The target was human AP-4 complex accessory subunit RUSC1.

Target sequence: DVGHLVLTTLCPALHALVADGLKPFRKDLITGQRRSSPWSVVEASVKPGSSTRSLGTLYSQVSRLAPLSSSRSRFHAFILGLLNTKQLELWFSSLQEDAGLLSLLYLPTGFFSLARGGCPSLSTELLLLLQPLSVLTFHLDLLFE

Starting antibody Fv, numbered sequentially along each chain: VH: QVQLVQSGAEVKKPGSSVKVSCKASGYTFTDYWIHWVRQAPGQGLEWMGVINPRGGSTDYNQRFKGRVTITADESTSTAYMELSSLRSEDTAVYYCARDEYDSGWYFDLWGQGTLVTVSS VL: DIVMTQTPLSLSVTPGQPASISCRSSQSLLYYEGYTYLHWYLQKPGQSPQLLIYEVSNRFSGVPDRFSGSGSGTDFTLKISRVEAEDVGVYYCMQSIYFPLTFGQGTKLEIK

A model of the two together, with the target as the first chain:
């Protein structure tokens, strides 16, 4: 079914994309250094002061669904929620525009760093690939595994 | 079968360098991070550093002060750890281990270990 | 660095008797999402370490149910309900969320 296809193909692909060039630990202003993961990119992307307040609501929902589940499962659930609310393109676009965050989380050779700087066609190509998903209506179970 | 296979034991002189390999098989190399952990004879485990094979980003334990370099080759599914300016206290078994960062950030698979002996 | 302190460092147990190993961290391992990234490994004589317990209390695949983990915050415990000869080796706790990753000193378990 559609949920299975999304979980077995799209979610792993996007997870791998977000992991590209990700620093293993990120430095925090006050609390020191913490492990990085694609889920931690989500956390950082929805912090106060970003233009993505509606994404913070989804983040909060996902954060409460499975307290013992993996970071990978949370990342997948966030992607499913973005599909349900037609915000997948928005999240990737807003992430790519946040130069400060990208420099904190990624090496300059990572996908999102390159997409913002030396190879902007990467951003365009990603968003074009994601665009068909924005016209479809999804009702995916966020706990689907 | 899912495994990490490391290169063989080495004997080195003080001041030289050693490069240990860790070849992954049976799983998608770039989906897991590779850590290096060493164990001096009769001692405990000491974490040395980590690499994200997707893109090659690394972090190192500052105890080694730039003497350790970790790299990965996606085309051969192999990670490498190079330790330079070797000292006698670097005599140890060096392990690679993969990081289950997607579900719990634990090491679910370890290489067999590589003994590096540093003696004059 | 987060210091992981294990007690005891050595433990001699009669087969069939229980064993308990403590691991204390120098600061809380509770991640702000409610997760605790504290894991236990066993290194049998002559072998690489192997994962026993992940995230405080979850047994890894193939680990007998006589092994259990518990704890929170800074205090964690590994218990073996009935020690068997195959359980000999050195047990390590590890925290995996804060840089640098750190292990406890190890607890050597021997059969008496």
């Amino acid at each position: 079914d559609v949920g299975h296809l999304v979980l077995t193909t799209l979610c792993p692909a996007l997870h791998a994309l977000v992991a590209d060039g990700l620093k293993p630990f990120r430095k925090d202003l006050i609390t020191g250094q913490r492990r990085s993961s694609p889920w931690s990119v989500v956390e950082a992307s929805v912090k106060p002061g970003s233009s993505t307040r509606s994404l913070g609501t989804l983040y909060s929902q996902v954060s409460r669904l499975a307290p013992l589940s993996s970071s990978r499962s949370r990342f997948h659930a966030f992607i499913l929620g973005l599909l349900n609310t037609k915000q997948l393109e928005l999240w990737f676009s807003s992430l790519q525009e946040d130069a400060g965050l990208l420099s904190l989380l990624y090496l300059p050779t990572g996908f999102f760093s390159l997409a913002r700087g030396g190879c902007p066609s990467l951003s365009t190509e990603l968003l074009l690939l994601l665009q068909p998903l924005s016209v479809l209506t999804f009702h995916l179970d966020l706990l689907f595994e | 079968q899912v495994q990490l296979v490391q290169s063989g034991a080495e004997v080195k002189k003080p001041g030289s360098s050693v490069k240990v390999s860790c070849k992954a098989s049976g799983y998608t190399f770039t989906d897991y991070w590779i850590h290096w952990v060493r164990q001096a004879p009769g001692q405990g485990l000491e974490w040395m550093g980590v690499i994200n094979p997707r893109g090659g980003s690394t972090d190192y334990n500052q105890r080694f002060k730039g003497r350790v370099t970790i790299t990965a080759d996606e085309s051969t599914s192999t990670a490498y750890m190079e330790l330079s300016s070797l000292r006698s206290e670097d005599t140890a078994v060096y392990y690679c281990a993969r990081d289950e960062y997607d579900s719990g950030w634990y090491f679910d698979l370890w290489g067999q270990g590589t003994l590096v002996t540093v003696s004059s | 660095d987060i210091v992981m302190t294990q007690t005891p460092l050595s433990l001699s147990v009669t087969p069939g008797q229980p064993a308990s190993i403590s691991c204390r961290s120098s600061q809380s391992l509770l991640y702000y999402e409610g997760y605790t990234y504290l894991h236990w490994y066993l290194q049998k004589p002559g072998q690489s370490p192997q994962l026993l317990i992940y995230e405080v209390s979850n047994r890894f695949s193939g680990v007998p149910d006589r092994f259990s983990g518990s704890g929170s915050g800074t205090d964690f415990t590994l218990k073996i309900s009935r020690v068997e000869a195959e359980d000999v080796g050195v047990y390590y706790c590890m925290q995996s969320i804060y840089f640098p990753l750190t292990f406890g000193q190890g607890t050597k378990l021997e059969i008496k």

All structures and binding outcomes described here were predicted by a computational model of the interface, and none was measured.

## Variant 1

Heavy-chain H35E/V50I with light-chain I97T/F99Y rendered the binder far stickier toward the target in the prediction. The starting design had no reliably modelled binding mode. Now heavy-chain Glu35 formed a salt bridge with target Arg35, and heavy-chain Ile50 rested against target Pro24. Light-chain Thr97 and Tyr99 made main-chain hydrogen bonds with target Arg35 and Gln33, respectively, and the tyrosine also lay against target Phe25 and Gln33. Charge pairing and nonpolar packing probably anchored this stretch together, although no replacement was isolated. The variant became the incumbent.

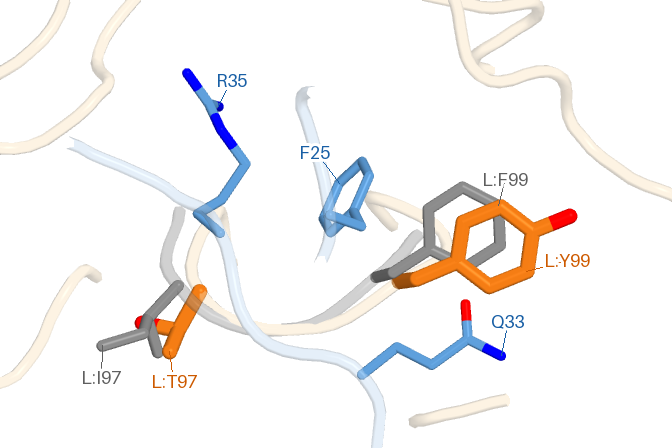
Light-chain I97T/F99Y beside target Phe25, Gln33 and Arg35, with old side chains gray, new ones orange and target residues blue. Each close-up shows one of several predicted models, with close polar atoms joined by dashes; the text counts only contacts that most of the models share.

## Variant 2

Heavy-chain S103T with light-chain S96G seemed neutral for predicted binding. Heavy-chain Ser103 had lacked a stable contact, whereas threonine touched target Ser71 and hydrogen-bonded to target Arg74. Light-chain residue 96 only grazed target Arg35 in either form. Losses elsewhere, including the salt bridge from heavy-chain Asp59 to target Lys27, may have offset the gains. The incumbent stood.

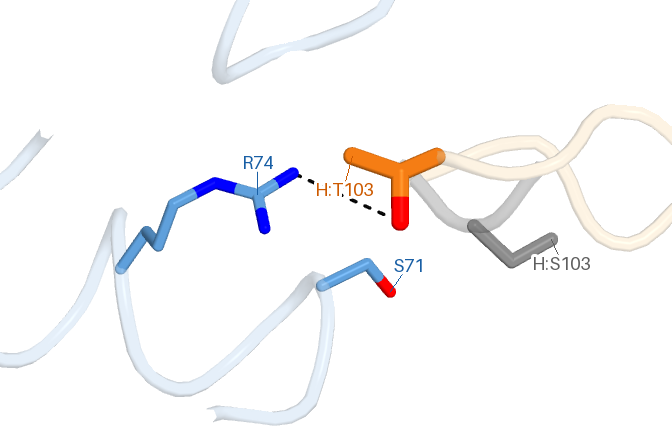
Heavy-chain S103T with target Ser71 and Arg74, the old binder superposed on the new pose.

## Variant 3

With heavy-chain I50V and light-chain S96G, the computed interface was far worse than the incumbent's. Heavy-chain Ile50 had packed against target Pro24, and the variant could no longer be placed reliably. Because S96G was tolerated in variant 2, valine was the likelier cause: being one carbon smaller, it may have fitted the proline ring too loosely. Both replacements were discarded.

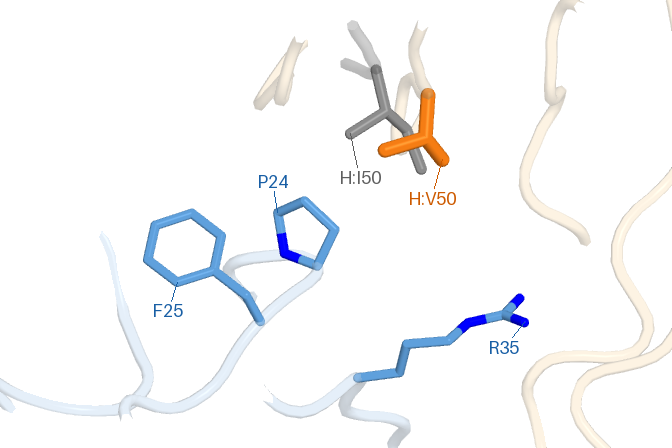
Heavy-chain I50V with target Pro24, Phe25 and Arg35.

## Variant 4

Adding light-chain L30E/H39Y/S96G was predicted to leave binding about the same. Light-chain positions 30 and 39 had no consistent target partner before or after, and position 96 remained at the fringe of target Arg35. Such peripheral positions presumably had little influence, and the incumbent was retained.

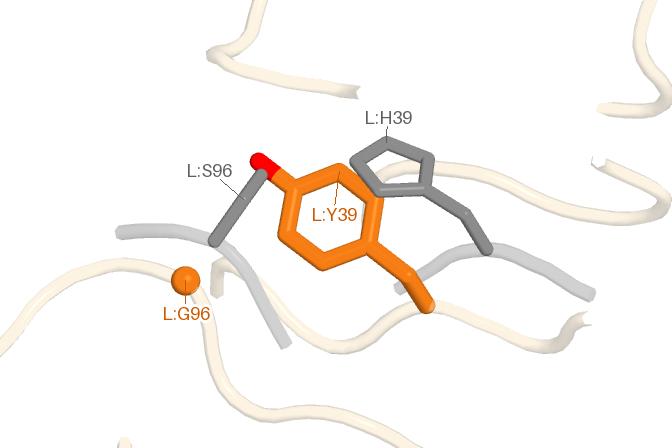
Light-chain H39Y/S96G, with no target residue near enough to draw.

## Variant 5

The variant combining heavy-chain Y101W with light-chain L30E/S96G was expected to keep roughly the incumbent's affinity. In CDR-H3, Tyr101 had lain against target Ala19 and Pro38, and the larger tryptophan also reached target His15. Neighbouring heavy-chain Asp102 lost its packing on that histidine, however, suggesting that the added bulk mainly redistributed contacts. The light-chain replacements gained no contacts, and nothing was carried forward.

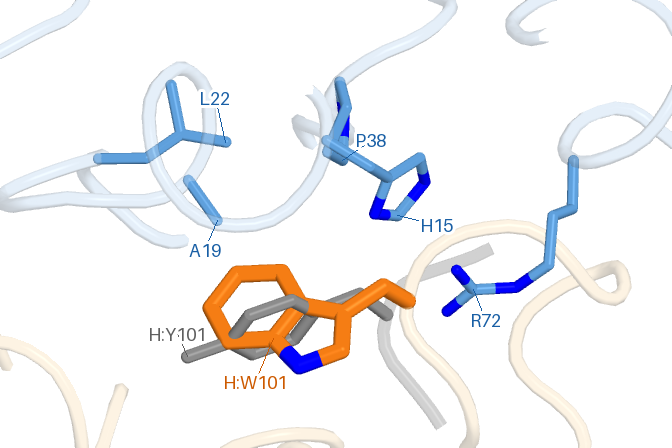
Heavy-chain Y101W with target His15, Ala19, Leu22, Pro38 and Arg72.

## Variant 6

The light-chain E55Y/S96G variant was predicted to bind slightly more tightly than the incumbent, which it replaced. Position 55 in CDR-L2 held no lasting contact as either residue, and light-chain Gly96 lost the serine's marginal contact with target Arg35. Elsewhere, heavy-chain Trp33 gained packing against target Lys23, and heavy-chain Asp102 a hydrogen bond to the backbone of target Trp39. The replaced residues' own contacts did not explain the small gain.

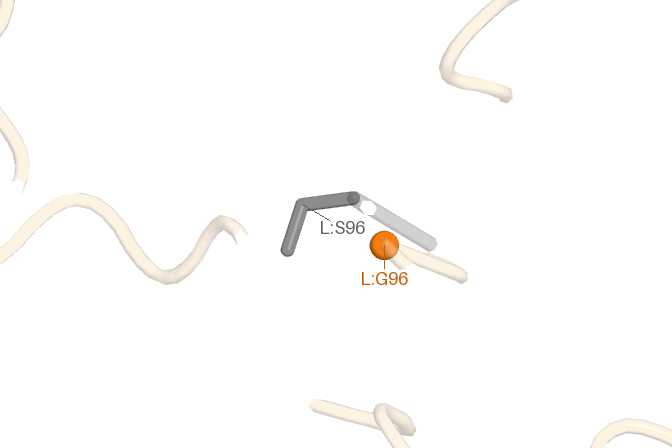
Light-chain S96G, with no target residue within drawing range.

## Variant 7

Heavy-chain N52I with light-chain E33Q made the modelled binder far less sticky, leaving no dependable binding mode. In CDR-H2, Asn52 had hydrogen-bonded to the backbone of target Ala19 and Leu22, which an isoleucine side chain cannot do. Light-chain Glu33 had hydrogen-bonded to target Trp39 while lying near the like charge of target Glu43. Since glutamine can still form hydrogen bonds, loss of the asparagine was the more plausible cause. The incumbent remained.

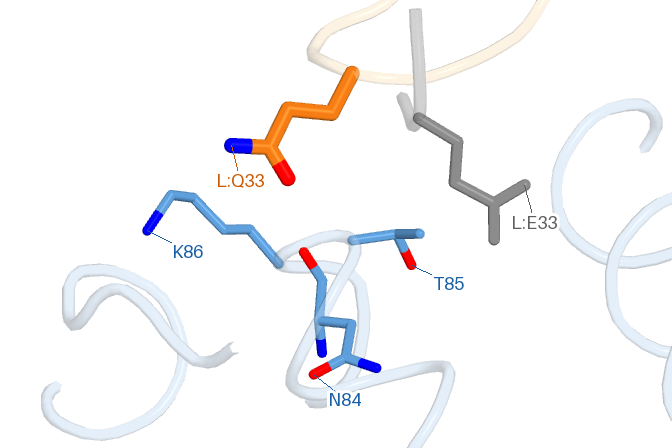
Light-chain E33Q with target Asn84, Thr85 and Lys86, the old binder superposed on the new pose.

## Variant 8

Light-chain L30E/Y55E appeared neither to help nor to hurt computed binding. Neither position engaged the target steadily, before or after becoming acidic. Heavy-chain Asp102 gained a salt bridge with target Arg72, while some heavy-chain packing against target Lys23 and Pro24 disappeared. These shifts may have balanced, and the variant was not adopted.

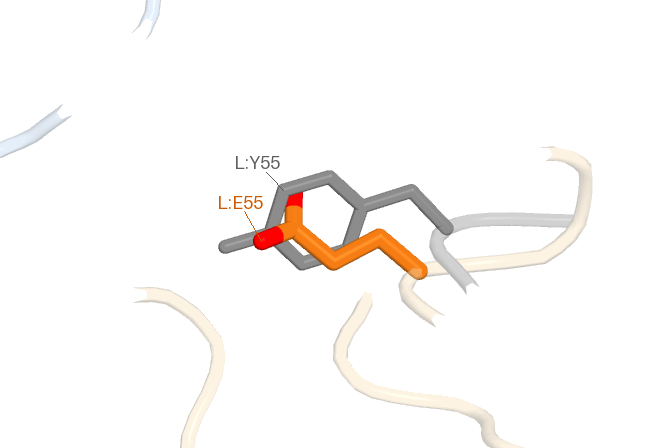
Light-chain Y55E, with no target residue close enough to show.

## Variant 9

With heavy-chain D99E and light-chain L30E, the predicted interface was about equal to the incumbent's. Residue 99 in CDR-H3 formed a salt bridge with target Arg35 as either aspartate or the longer glutamate, while light-chain residue 30 stayed out of steady contact. Conserving the charge pair probably accounted for the tolerance. New light-chain contacts with target Tyr59 and Pro67 brought no net advantage, and the incumbent was kept.

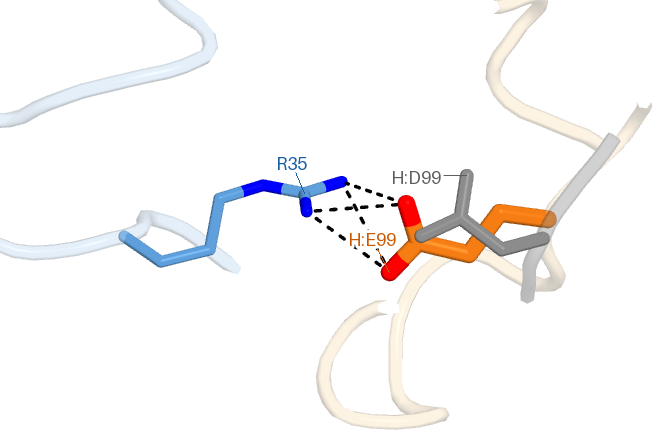
Heavy-chain D99E with target Arg35.

## Variant 10

Adding heavy-chain D99E and light-chain E33Q was predicted to make binding tighter, and this variant became the incumbent. Heavy-chain Glu99 preserved the salt bridge with target Arg35. Light-chain Gln33 gave up the hydrogen bond to target Trp39 and merely brushed target Tyr59 and Ser63, but it removed a negative charge from beside target Glu43. Heavy-chain Asp102 also gained contacts with target Trp39 and Arg72. Relief of repulsion may have contributed, although that close approach of charges had also vanished in variant 9 without benefit.

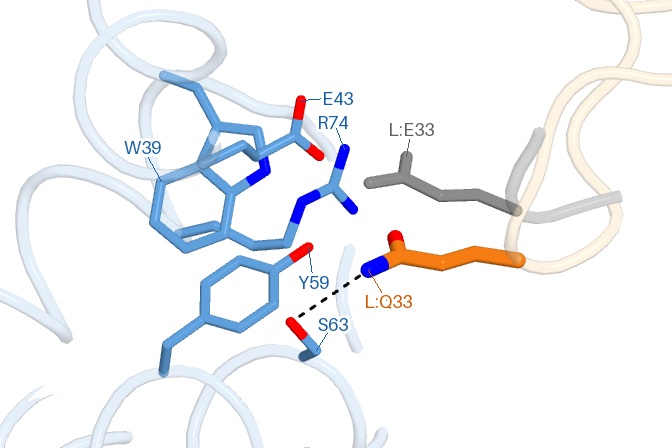
Light-chain E33Q with target Trp39, Glu43, Tyr59, Ser63 and Arg74.

## Variant 11

The variant carrying heavy-chain E99D and light-chain Q33E/Y55E was expected to lose affinity, and was set aside. Heavy-chain Asp99 still paired with target Arg35. Light-chain Glu33 kept only a glancing contact with target Ser63, and light-chain Glu55 lost the tyrosine's faint contact with target Ser69. Among other shifts, heavy-chain Asp102 lost a hydrogen bond to target Ser37. These contacts did not single out any one reversion as the cause.

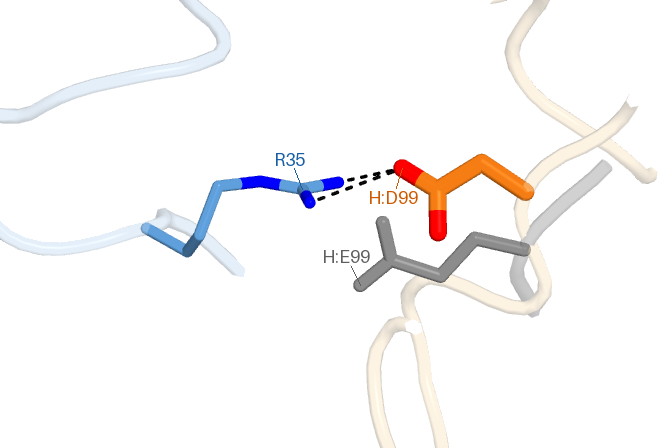
Heavy-chain E99D with target Arg35.

## Variant 12

The light-chain L30E/Q33E/Y55E/L101I variant was modelled as binding slightly more tightly than the incumbent, and succeeded it. In CDR-L3, Ile101 packed against target Phe25 as leucine had. Light-chain position 30 remained unengaged, position 33 still skimmed target Tyr59 and Ser63, and position 55 lost touch with target Ser69. The differently branched isoleucine may have suited the aromatic ring better, but the contacts did not establish this. Two reversions from variant 11 were accommodated here with heavy-chain Glu99 retained, so neither light-chain Gln33 nor Tyr55 appeared essential.

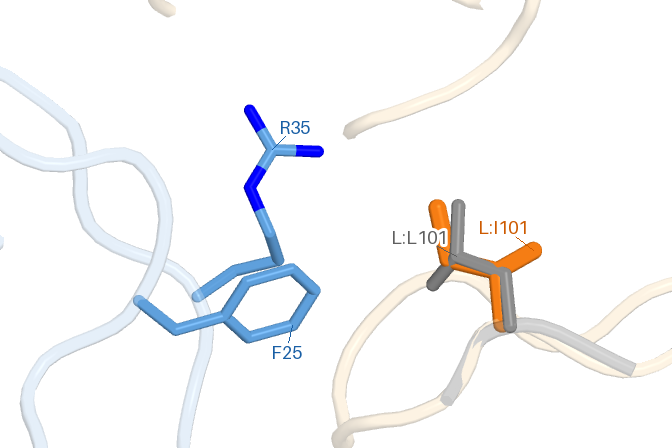
Light-chain L101I with target Phe25 and Arg35.

## Variant 13

Heavy-chain T30K with light-chain E30L left the binder about as sticky as before in the model. Neither position, in CDR-H1 and CDR-L1 respectively, made a persistent target contact with its old or new residue, which probably explained the indifference to charge. The incumbent was unchanged.

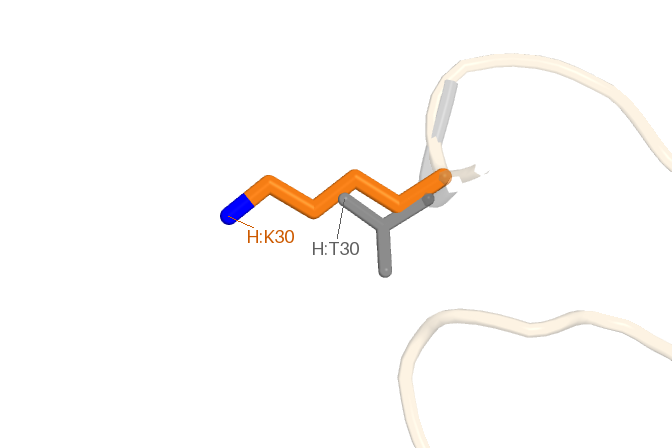
Heavy-chain T30K, with no target residue near enough to draw.

## Variant 14

Heavy-chain D102K with light-chain Y99W seemed to hurt predicted binding severely, and no credible complex emerged. Heavy-chain Asp102 had hydrogen-bonded to target His15 and Ser37 and to the backbone of target Trp39, with further main-chain bonds to target Ser71 and Arg72. A long, positive lysine would probably fit this site poorly and could not replace aspartate as a hydrogen-bond acceptor. Tryptophan might also have crowded target Phe25 and Gln33, where light-chain Tyr99 had rested. The two effects could not be separated, and neither replacement was kept.

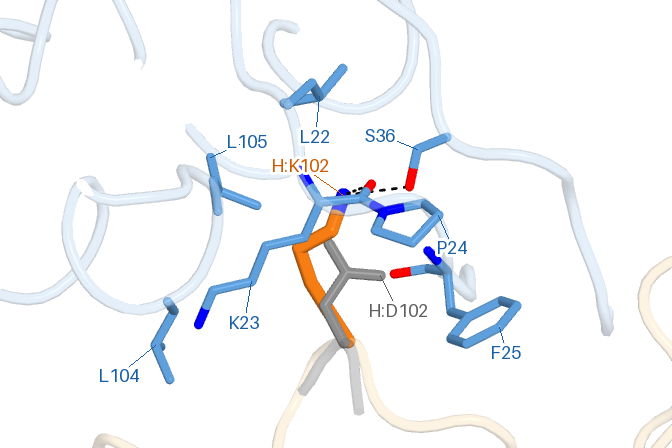
Heavy-chain D102K with target Leu22, Lys23, Pro24, Phe25, Ser36, Leu104 and Leu105, the old binder superposed on the new pose.

## Variant 15

With light-chain Y99I alone, the computed interface was worse than the incumbent's. Isoleucine still touched target Phe25 and Gln33, but the main-chain hydrogen bond with the latter was lost. Despite some new contacts elsewhere, heavy-chain Glu35 also lost its salt bridge with target Arg35, and heavy-chain Trp47 its packing against target Phe25. Exchanging a flat ring for a β-branched side chain may have shifted CDR-L3 and its neighbours. Tyrosine was retained.

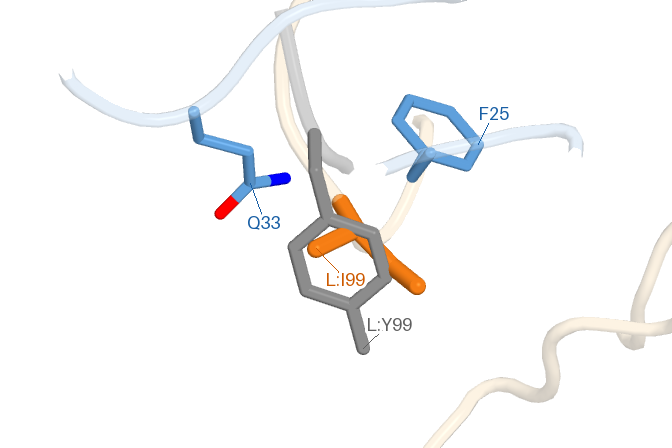
Light-chain Y99I with target Phe25 and Gln33.

## The resulting design

Variant 12 was the best design overall, with far better predicted binding than the start. It carried heavy-chain H35E/V50I/D99E and light-chain L30E/S96G/I97T/F99Y/L101I.

Final sequence: VH: QVQLVQSGAEVKKPGSSVKVSCKASGYTFTDYWIEWVRQAPGQGLEWMGIINPRGGSTDYNQRFKGRVTITADESTSTAYMELSSLRSEDTAVYYCAREEYDSGWYFDLWGQGTLVTVSS VL: DIVMTQTPLSLSVTPGQPASISCRSSQSLEYYEGYTYLHWYLQKPGQSPQLLIYEVSNRFSGVPDRFSGSGSGTDFTLKISRVEAEDVGVYYCMQGTYYPITFGQGTKLEIK

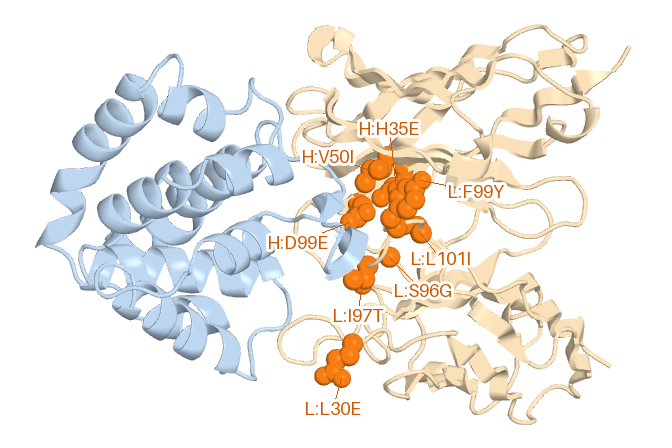
The whole final complex, with the target pale blue, the binder pale orange and side chains differing from the start shown as orange spheres.

The predictions favored acidic residues at heavy-chain positions 35 and 99, both paired with target Arg35, and main-chain hydrogen bonds from light-chain Thr97 and Tyr99 to the same target strand. Around target Pro24 and Phe25 they favored aromatic and aliphatic packing, supplied by heavy-chain Trp33, Trp47 and Ile50 and light-chain Tyr99 and Ile101. Short polar side chains completed the preferred interface: heavy-chain Asn52 against the target backbone, and heavy-chain Asp102 among target His15, Ser37, Trp39 and Arg72.

The predictions disfavored isoleucine at light-chain position 99. They also argued against shortening heavy-chain Ile50, making heavy-chain Asn52 nonpolar, or combining lysine at heavy-chain position 102 with tryptophan at light-chain position 99, although this evidence came from paired replacements. Peripheral sites, such as position 30 of either chain, tolerated quite different side chains and offered little predicted gain.